Biochemist: A lone tryptophan sits near the end of our target, a DJ-1/PfpI domain-containing protein from Euteleostomi, possibly just one domain of it. The binder is a nanobody, and numbering runs sequentially along each chain.

The target sequence is: MAGKRALVILAKGAEEMETVIPVDVMRRAGIAVTVAGLAGKEPVQCSRDVMICPDSSLEDARKQVWF

The starting nanobody is: QVQLQESGGGLVQAGGSLRLSCAASGSSVSSNTPGWYRQAPGKEREFVAGIFTSGSTRYADSVKGRFTISRDNAKNTVYLQMNSLKPEDTAVYYCAVILLYRSGGVTIPLLDLQYWGQGTQVTVSS

The predicted pose of the binder on its target:
Amino acid sequence: MAGKRALVILAKGAEEMETVIPVDVMRRAGIAVTVAGLAGKEPVQCSRDVMICPDSSLEDARKQVWF
Amino acid sequence: QVQLQESGGGLVQAGGSLRLSCAASGSSVSSNTPGWYRQAPGKEREFVAGIFTSGSTRYADSVKGRFTISRDNAKNTVYLQMNSLKPEDTAVYYCAVILLYRSGGVTIPLLDLQYWGQGTQVTVSS
Repeated sequence: MAGKRALVILAKGAEEMETVIPVDVMRRAGIAVTVAGLAGKEPVQCSRDVMICPDSSLEDARKQVWF
Repeated sequence: QVQLQESGGGLVQAGGSLRLSCAASGSSVSSNTPGWYRQAPGKEREFVAGIFTSGSTRYADSVKGRFTISRDNAKNTVYLQMNSLKPEDTAVYYCAVILLYRSGGVTIPLLDLQYWGQGTQVTVSS
């Protein structure tokens, strides 16, 4: 798992469980997961009003998609 | 299952322009993250340009201002418009698609799972 990375892109209105469960599972597996906010790095209001704080904005994290 | 076919390569003089096309089948380019890469002989493959589902684009520093990536979702095709070509742009150009998992407002690029085309040669003569 060393060197494995994942990017999770989070938009306003996202489903909390569909965000948090994959992040938790991947991090438990040793994957370096970045949660990136689609609209920026501010907390994201999800579909059941849970506020999830991204690790960064998508703009800052998009380098992980193409390198 | 996903198949990518590049076209539009060829020989062009320095300062010229060329438009590459990448026709996709087996998956939608609008649902994934297509990009262009290139590899010159004896060099490592390098990123050239990518376009995200939102329409946001990214370019390698060496091509910024000269190359433009675009897509036509109805034709399931991605383009690379290459202007002001230089001999250093000579390479085999590859189209690639990174698959996206999307559900409930969450998008996860599957960064280690990509499909590649067979490449198209671009040669820029001085």

How do they meet?

Structural biologist: Every structure and binding effect here is computed by a model, and none is measured. The nanobody's Thr33, Phe47, Phe52 and Arg58 surround that tryptophan, target Trp66. Its third binding loop, CDR3, runs past target Glu15 and Glu18 and along the strand from Ile9 to Lys4. Each design modifies the best so far, the incumbent, and is judged against it.

Biochemist: What comes of isoleucine 51 to valine in CDR2 with valine 106 to lysine in CDR3?

Structural biologist: The predicted effect is strongly negative, with no reliable placement of the nanobody. Ile51 only grazes target Trp66, while Val106 rests against target Glu18 and Thr19. A long, charged lysine may fit poorly there, though either replacement could be responsible.

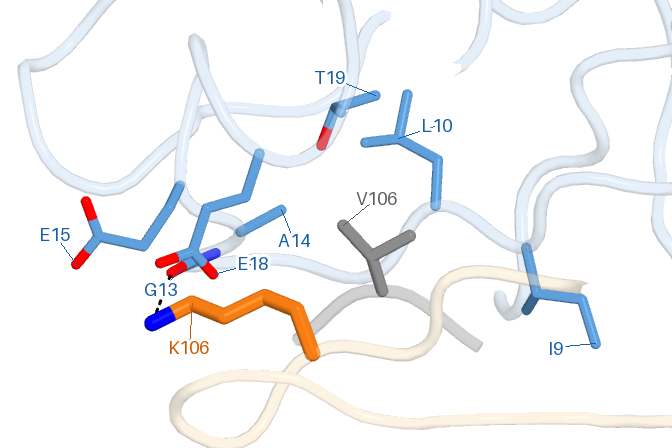
Valine 106 to lysine, with the old side chain gray, the new one orange and target residues, including Glu18 and Thr19, blue. In every panel, a dashed line is a polar contact in that particular model; the text counts only contacts that most of the models share.

Biochemist: And arginine 58 to phenylalanine, glycine 104 to glutamine and aspartate 112 to threonine?

Structural biologist: Binding is much less likely, by the model, which finds no convincing complex. The design removes Arg58's side chain from target Lys63 and Trp66, and the charge pairing Asp112 with target Lys4. It also alters a glycine whose backbone bonds to target Glu15 and Glu18.

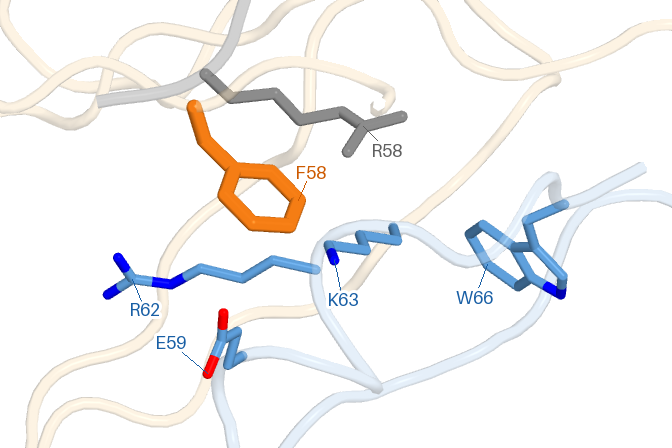
Arginine 58 to phenylalanine, near target Lys63 and Trp66.

Biochemist: What about serine 56 to tyrosine with glycine 105 to tryptophan?

Structural biologist: The predicted effect is very negative, and the arrangement is uncertain. In the incumbent, Ser56 hydrogen-bonds to target Arg62, and Gly105 pairs backbones with target Ala11. Large rings may crowd these close approaches.

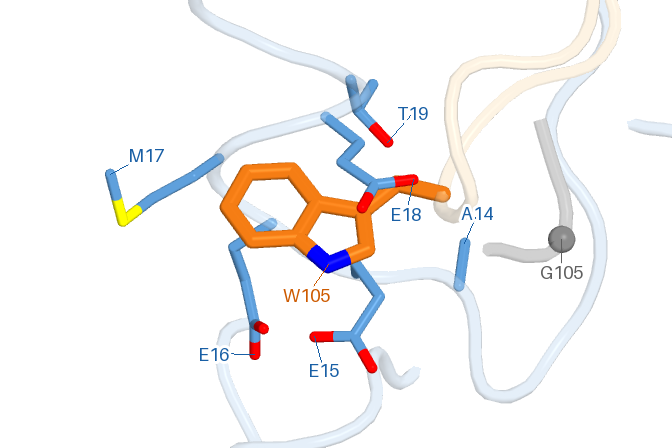
Glycine 105 to tryptophan, laid onto the earlier design's pose, near target Ala14 through Thr19.

Biochemist: How about threonine 57 to glutamine in CDR2 and proline 109 to methionine in CDR3?

Structural biologist: This design is far more likely to bind, by the model, and becomes the incumbent. Pro109 lies against target Leu7 and Ile9 but has no backbone NH to donate. Met109 makes a backbone hydrogen bond with target Leu7 and packs against Leu7 and Val65. Nearby, Ile108 gains target Pro22 and Met26, although Asp112 loses its salt bridge to target Lys4. Gln57 has no lasting contact, so better strand pairing is the likelier, though unisolated, explanation.

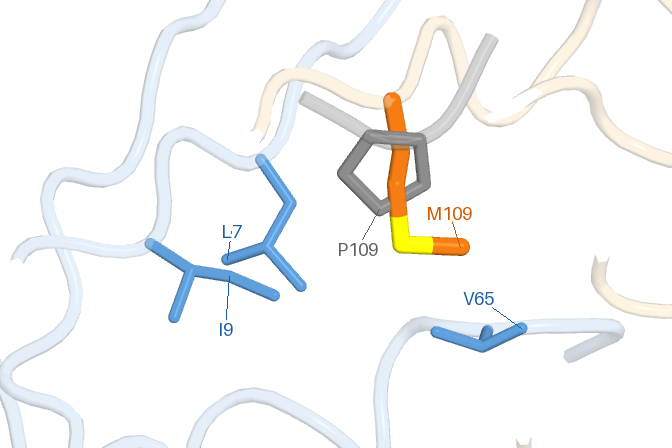
Proline 109 to methionine, beside target Leu7, Ile9 and Val65.

Biochemist: What follows from phenylalanine 52 to tyrosine with aspartate 112 to glutamate?

Structural biologist: A large negative predicted effect. Either ring contacts target Arg62, Val65 and Trp66, and either acid forms a salt bridge with target Arg5, now this position's partner. The contacts don't explain the drop.

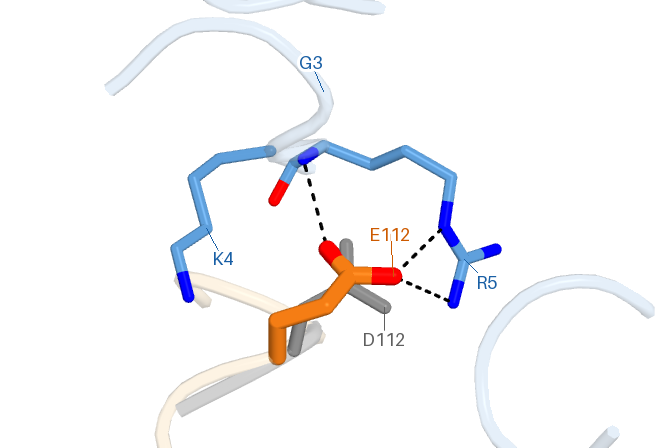
Aspartate 112 to glutamate, beside target Gly3, Lys4 and Arg5.

Biochemist: Suppose phenylalanine 52 to tyrosine comes with serine 56 to threonine, both in CDR2?

Structural biologist: The model makes binding less likely. Tyr52 adds a hydrogen bond to the backbone of target Arg62, a residue that Thr56, like the serine, only brushes. Framework Phe47 loses target Phe67, but other contacts appear, leaving the cause unclear.

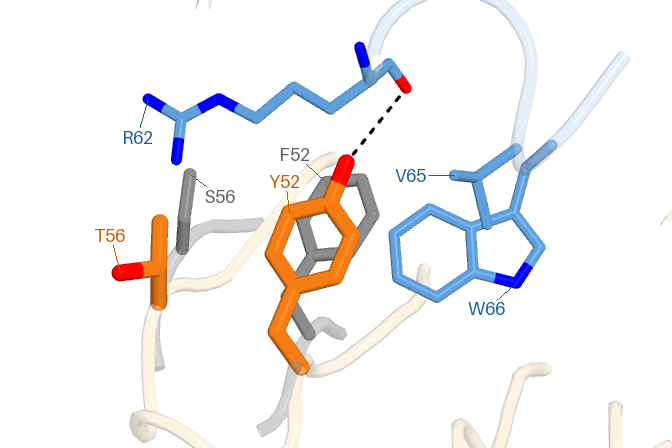
Phenylalanine 52 to tyrosine and serine 56 to threonine, near target Arg62, Val65 and Trp66.

Biochemist: And glutamine 57 to threonine, methionine 109 to proline and glutamine 114 to leucine?

Structural biologist: The predicted effect is sharply negative, without a trustworthy pose. This is the starting nanobody with a change at Gln114, which has no stable target contact. Proline removes the backbone donor available to target Leu7, consistent with that pairing mattering.

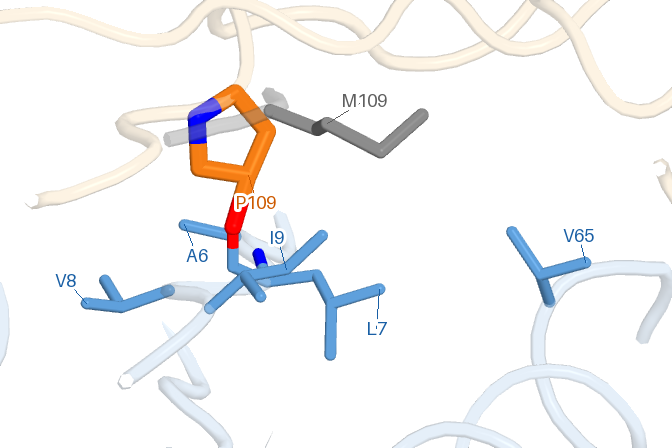
Methionine 109 to proline, beside target Leu7, Ile9 and Val65.

Biochemist: What of phenylalanine 52 to tyrosine with leucine 111 to proline?

Structural biologist: It is less likely to bind, by the model. In CDR3, Leu111 pairs backbones with target Arg5 and packs against Arg5, Ala6, Leu7 and Gln64. Proline keeps only the Arg5 packing, and Tyr52 lacks the phenylalanine's contact with target Val65. Either loss could contribute.

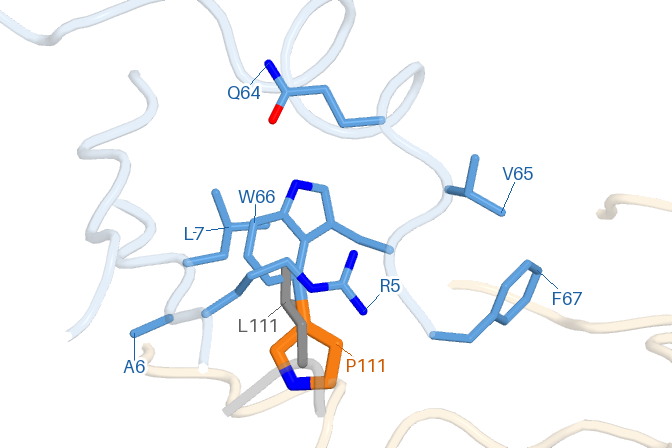
Leucine 111 to proline, near target Arg5, Ala6, Leu7 and Gln64.

Biochemist: Take serine 54 to aspartate, glycine 104 to proline and leucine 113 to tyrosine.

Structural biologist: The predicted effect is about neutral, so the incumbent stays. Asp54 turns a glancing contact with target Arg62 into a salt bridge, and Tyr113 reaches target Lys4. Pro104 packs against target Glu15 but loses the glycine's bond to Glu18. Added contacts need not improve a design.

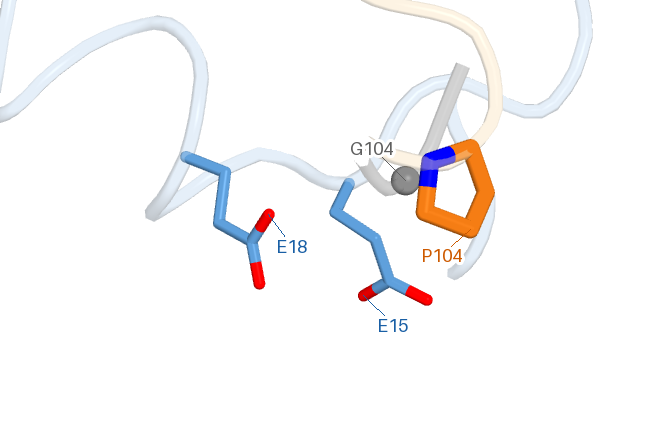
Glycine 104 to proline, beside target Glu15 and Glu18.

Biochemist: What about threonine 33 to isoleucine in CDR1, with glycine 104 to lysine and leucine 111 to phenylalanine?

Structural biologist: The predicted effect is negative. Ile33 still touches target Trp66, and Phe111 adds target Val65 to the leucine's contacts. However, position 104 loses its bond to target Glu18, and Asp112 its salt bridge to target Arg5. Those polar losses may outweigh the extra packing.

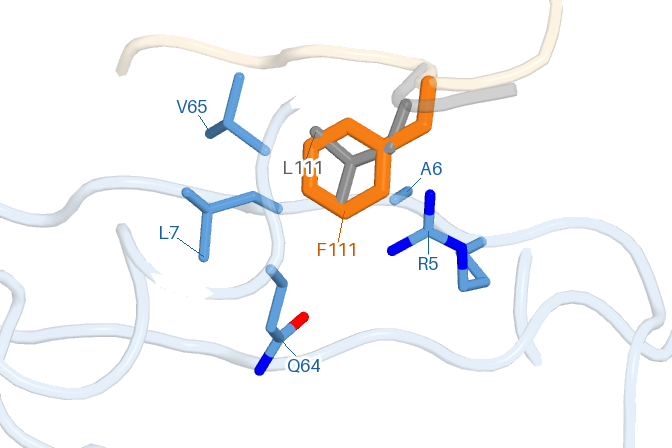
Leucine 111 to phenylalanine, near target Arg5, Leu7 and Val65.

Biochemist: Within CDR3, how do glycine 104 to arginine, threonine 107 to asparagine and isoleucine 108 to alanine fare?

Structural biologist: By the model, binding becomes less likely. Arg104 gains a salt bridge with target Glu18, and Asn107 preserves the backbone pairing with target Ile9. Alanine, though, cannot match Ile108's reach to target Val8, Pro22 and Met26, and losing that hydrophobic cover is a plausible cost.

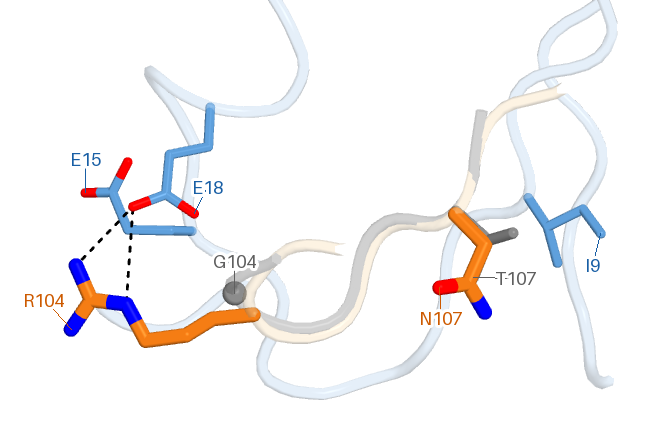
Glycine 104 to arginine and threonine 107 to asparagine, near target Ile9, Glu15 and Glu18.

Biochemist: And glycine 50 to methionine in CDR2 with isoleucine 98 to glutamate in CDR3?

Structural biologist: The predicted effect is strongly negative. Both new side chains press on target Trp66, which the old residues only skim. Meanwhile Thr33 loses that tryptophan, and Phe52 and Met109 lose target Val65. Crowding, or a charge against a greasy surface, may disturb the patch.

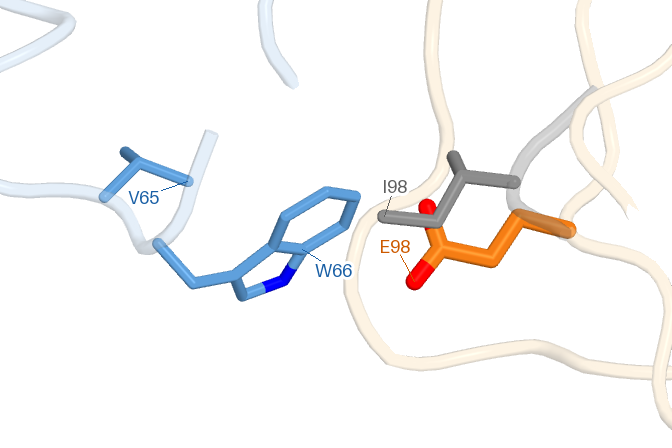
Isoleucine 98 to glutamate, beside target Val65 and Trp66.

Biochemist: What happens with phenylalanine 52 to asparagine and leucine 111 to asparagine?

Structural biologist: That design is far less likely to bind, by the model. Asn52 gives up the ring's packing against target Arg62, Val65 and Trp66. Asn111 bonds to the target backbone at Gly3 and Arg5 but leaves Ala6, Leu7 and Gln64. Small polar groups seem poor substitutes for this pair's nonpolar surface.

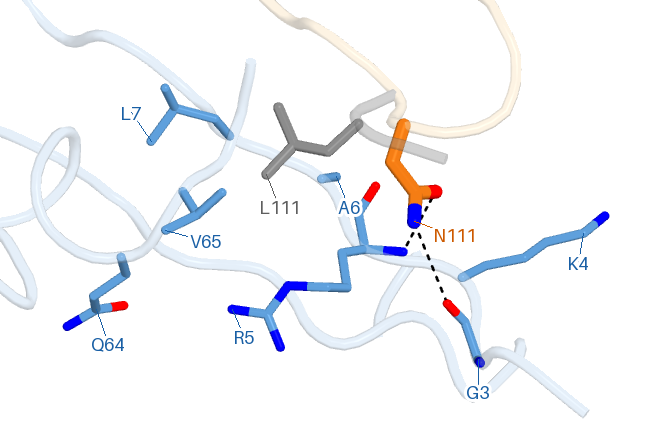
Leucine 111 to asparagine, near target Gly3, Arg5 and Leu7.

Biochemist: And phenylalanine 52 to arginine with aspartate 112 to asparagine?

Structural biologist: The predicted effect is heavily negative. Arg52 loses target Val65 and Trp66 and puts a positive charge beside target Arg62. Neutral Asn112 still bonds to the backbone of target Arg5 but cannot form the salt bridge. Both changes look electrostatically unfavorable.

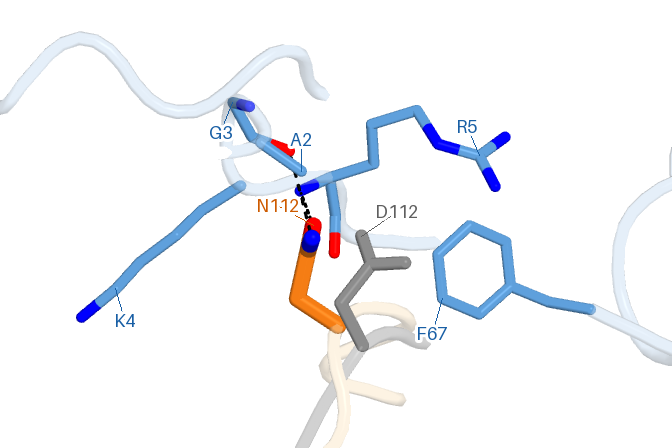
Aspartate 112 to asparagine, beside target Gly3, Lys4 and Arg5.

Biochemist: How about phenylalanine 52 to tyrosine, arginine 58 to glutamine and leucine 111 to proline?

Structural biologist: The predicted effect is positive, and all three pass into the new incumbent. In CDR2, Arg58 contacts target Trp66 and the Arg62 backbone, whereas Gln58 packs against target Lys63 and bonds to its backbone. Tyr52 now hydrogen-bonds to the arginine's former partners, and framework Tyr37 also engages target Trp66. Pro111 loses a backbone bond but touches target Arg5 and Val65.

Only Gln58 separates this from the earlier, unfavorable design with Tyr52 and Pro111, so it makes the difference in this setting. Perhaps a shorter, neutral side chain suits the basic neighborhood and leaves room for the tyrosines.

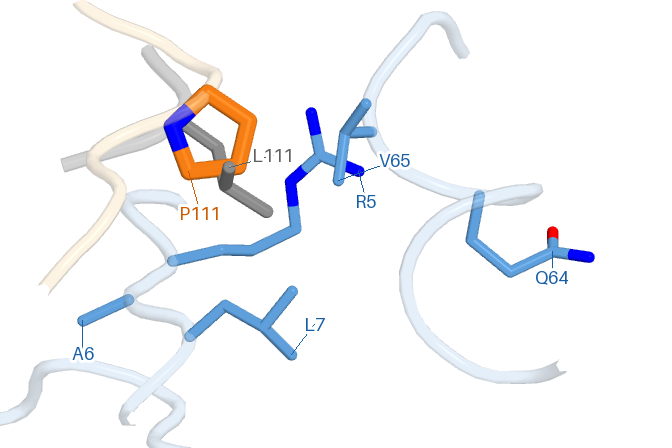
Leucine 111 to proline, near target Arg5, Leu7 and Val65.

Biochemist: What about proline 34 to asparagine, leucine 100 to threonine and aspartate 112 to glutamate?

Structural biologist: Binding is less likely, by the model. Positions 34 in CDR1 and 100 in CDR3 have little or no target contact either way. Glu112 loses the salt bridge to target Arg5, while Tyr37 and Tyr52 lose their bonds to the target backbone at Trp66 and Arg62. The damage may be partly indirect.

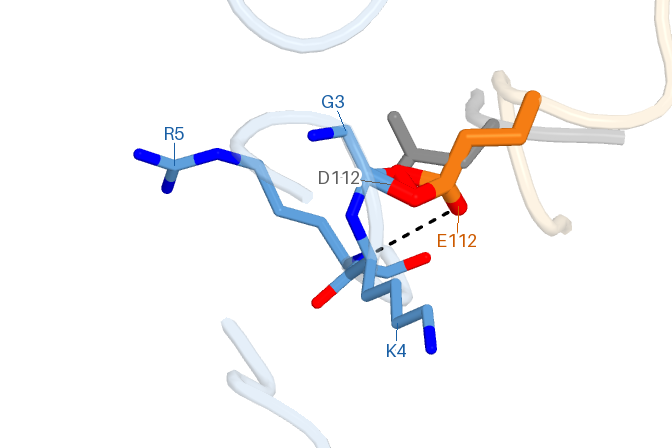
Aspartate 112 to glutamate, near target Gly3, Lys4 and Arg5.

Biochemist: And serine 56 to alanine, aspartate 112 to glutamate and glutamine 114 to lysine?

Structural biologist: Predicted binding is essentially unchanged, and the incumbent remains. Ala56 cannot make the serine's hydrogen bond to target Arg62, suggesting that bond is dispensable here. Glu112 keeps the salt bridge with target Arg5, and Lys114, like the glutamine, stays at the fringe of target Val65.

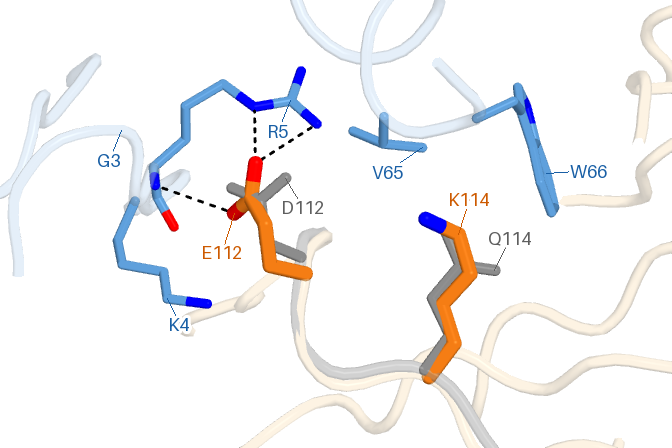
Aspartate 112 to glutamate and glutamine 114 to lysine, near target Lys4, Arg5, Val65 and Trp66.

Biochemist: What do glycine 104 to proline and leucine 113 to tyrosine do together?

Structural biologist: Their predicted effect is negative. Pro104 engages target Glu15, which the incumbent's glycine hardly reaches, and Tyr113 gains target Lys4. But Thr33 and Tyr37 lose target Trp66, so local gains may come at the expense of the aromatic patch.

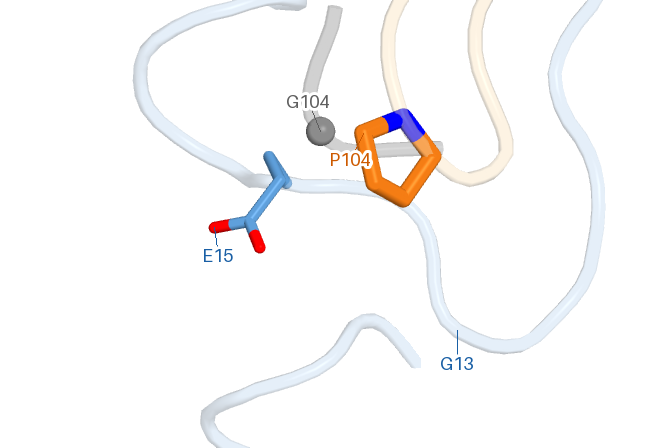
Glycine 104 to proline, with the old binder laid onto the new pose, near target Gly13 and Glu15.

Biochemist: And glycine 104 to proline, aspartate 112 to glutamate and leucine 113 to tyrosine?

Structural biologist: This design is much less likely to bind, by the model. Pro104 again meets target Glu15 and Glu112 bridges to target Arg5, but Tyr113 finds no steady partner. Tyr37 and Gln58 lose their bonds to the target backbone at Trp66 and Lys63. Glutamate is the only difference from the previous design, so its extra length appears costly in this combination, though tolerated in another.

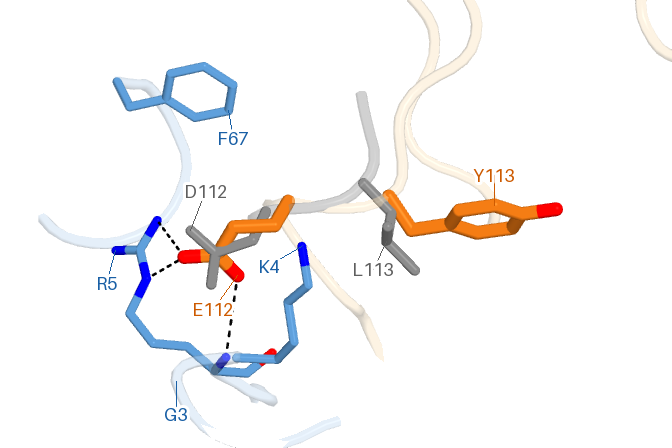
Aspartate 112 to glutamate and leucine 113 to tyrosine, near target Lys4, Arg5 and Phe67.

Biochemist: Which design comes out best overall?

Structural biologist: The one carrying phenylalanine 52 to tyrosine, threonine 57 to glutamine, arginine 58 to glutamine, proline 109 to methionine and leucine 111 to proline. By the model, it is far more likely to bind than the starting nanobody, and its interface is confidently predicted.

Its sequence is: QVQLQESGGGLVQAGGSLRLSCAASGSSVSSNTPGWYRQAPGKEREFVAGIYTSGSQQYADSVKGRFTISRDNAKNTVYLQMNSLKPEDTAVYYCAVILLYRSGGVTIMLPDLQYWGQGTQVTVSS

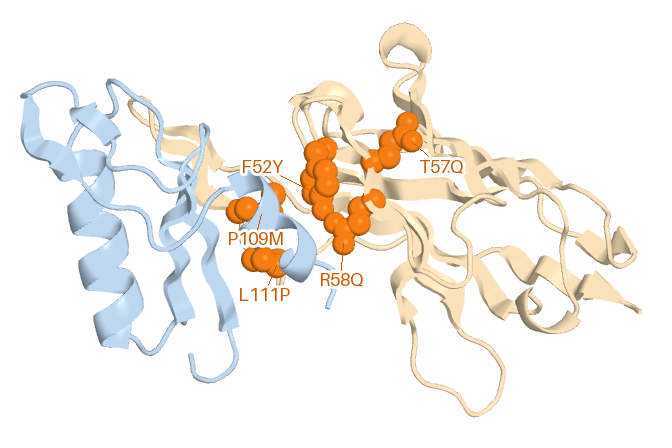
The whole final complex, with the target pale blue, the binder pale orange and side chains that differ from the start as orange spheres.

Biochemist: So what does this target want from a binder?

Structural biologist: The predictions favor a CDR3 that pairs with the target's strand, through the backbones of Thr107 and Met109 at target Ile9 and Leu7. Position 109 appears to need a backbone NH and a hydrophobic side chain reaching target Val65. Around it, they favor Val106, a sizable nonpolar residue at 108, and an acid at 112, most dependably aspartate, facing target Lys4 and Arg5.

They also favor enclosing target Trp66 with Thr33, Tyr37, Phe47, Ile98 and an aromatic ring at 52. Tyr52 and Pro111 come out ahead only alongside Gln58, so replacements need judging in combination.

The things to avoid, inferred from designs with several replacements, are proline at 109, asparagine or arginine at 52, added bulk or charge against target Trp66, and large side chains at 105 and 106. New contacts at the edges count for little in these predictions unless the strand pairing and the tryptophan's surroundings hold.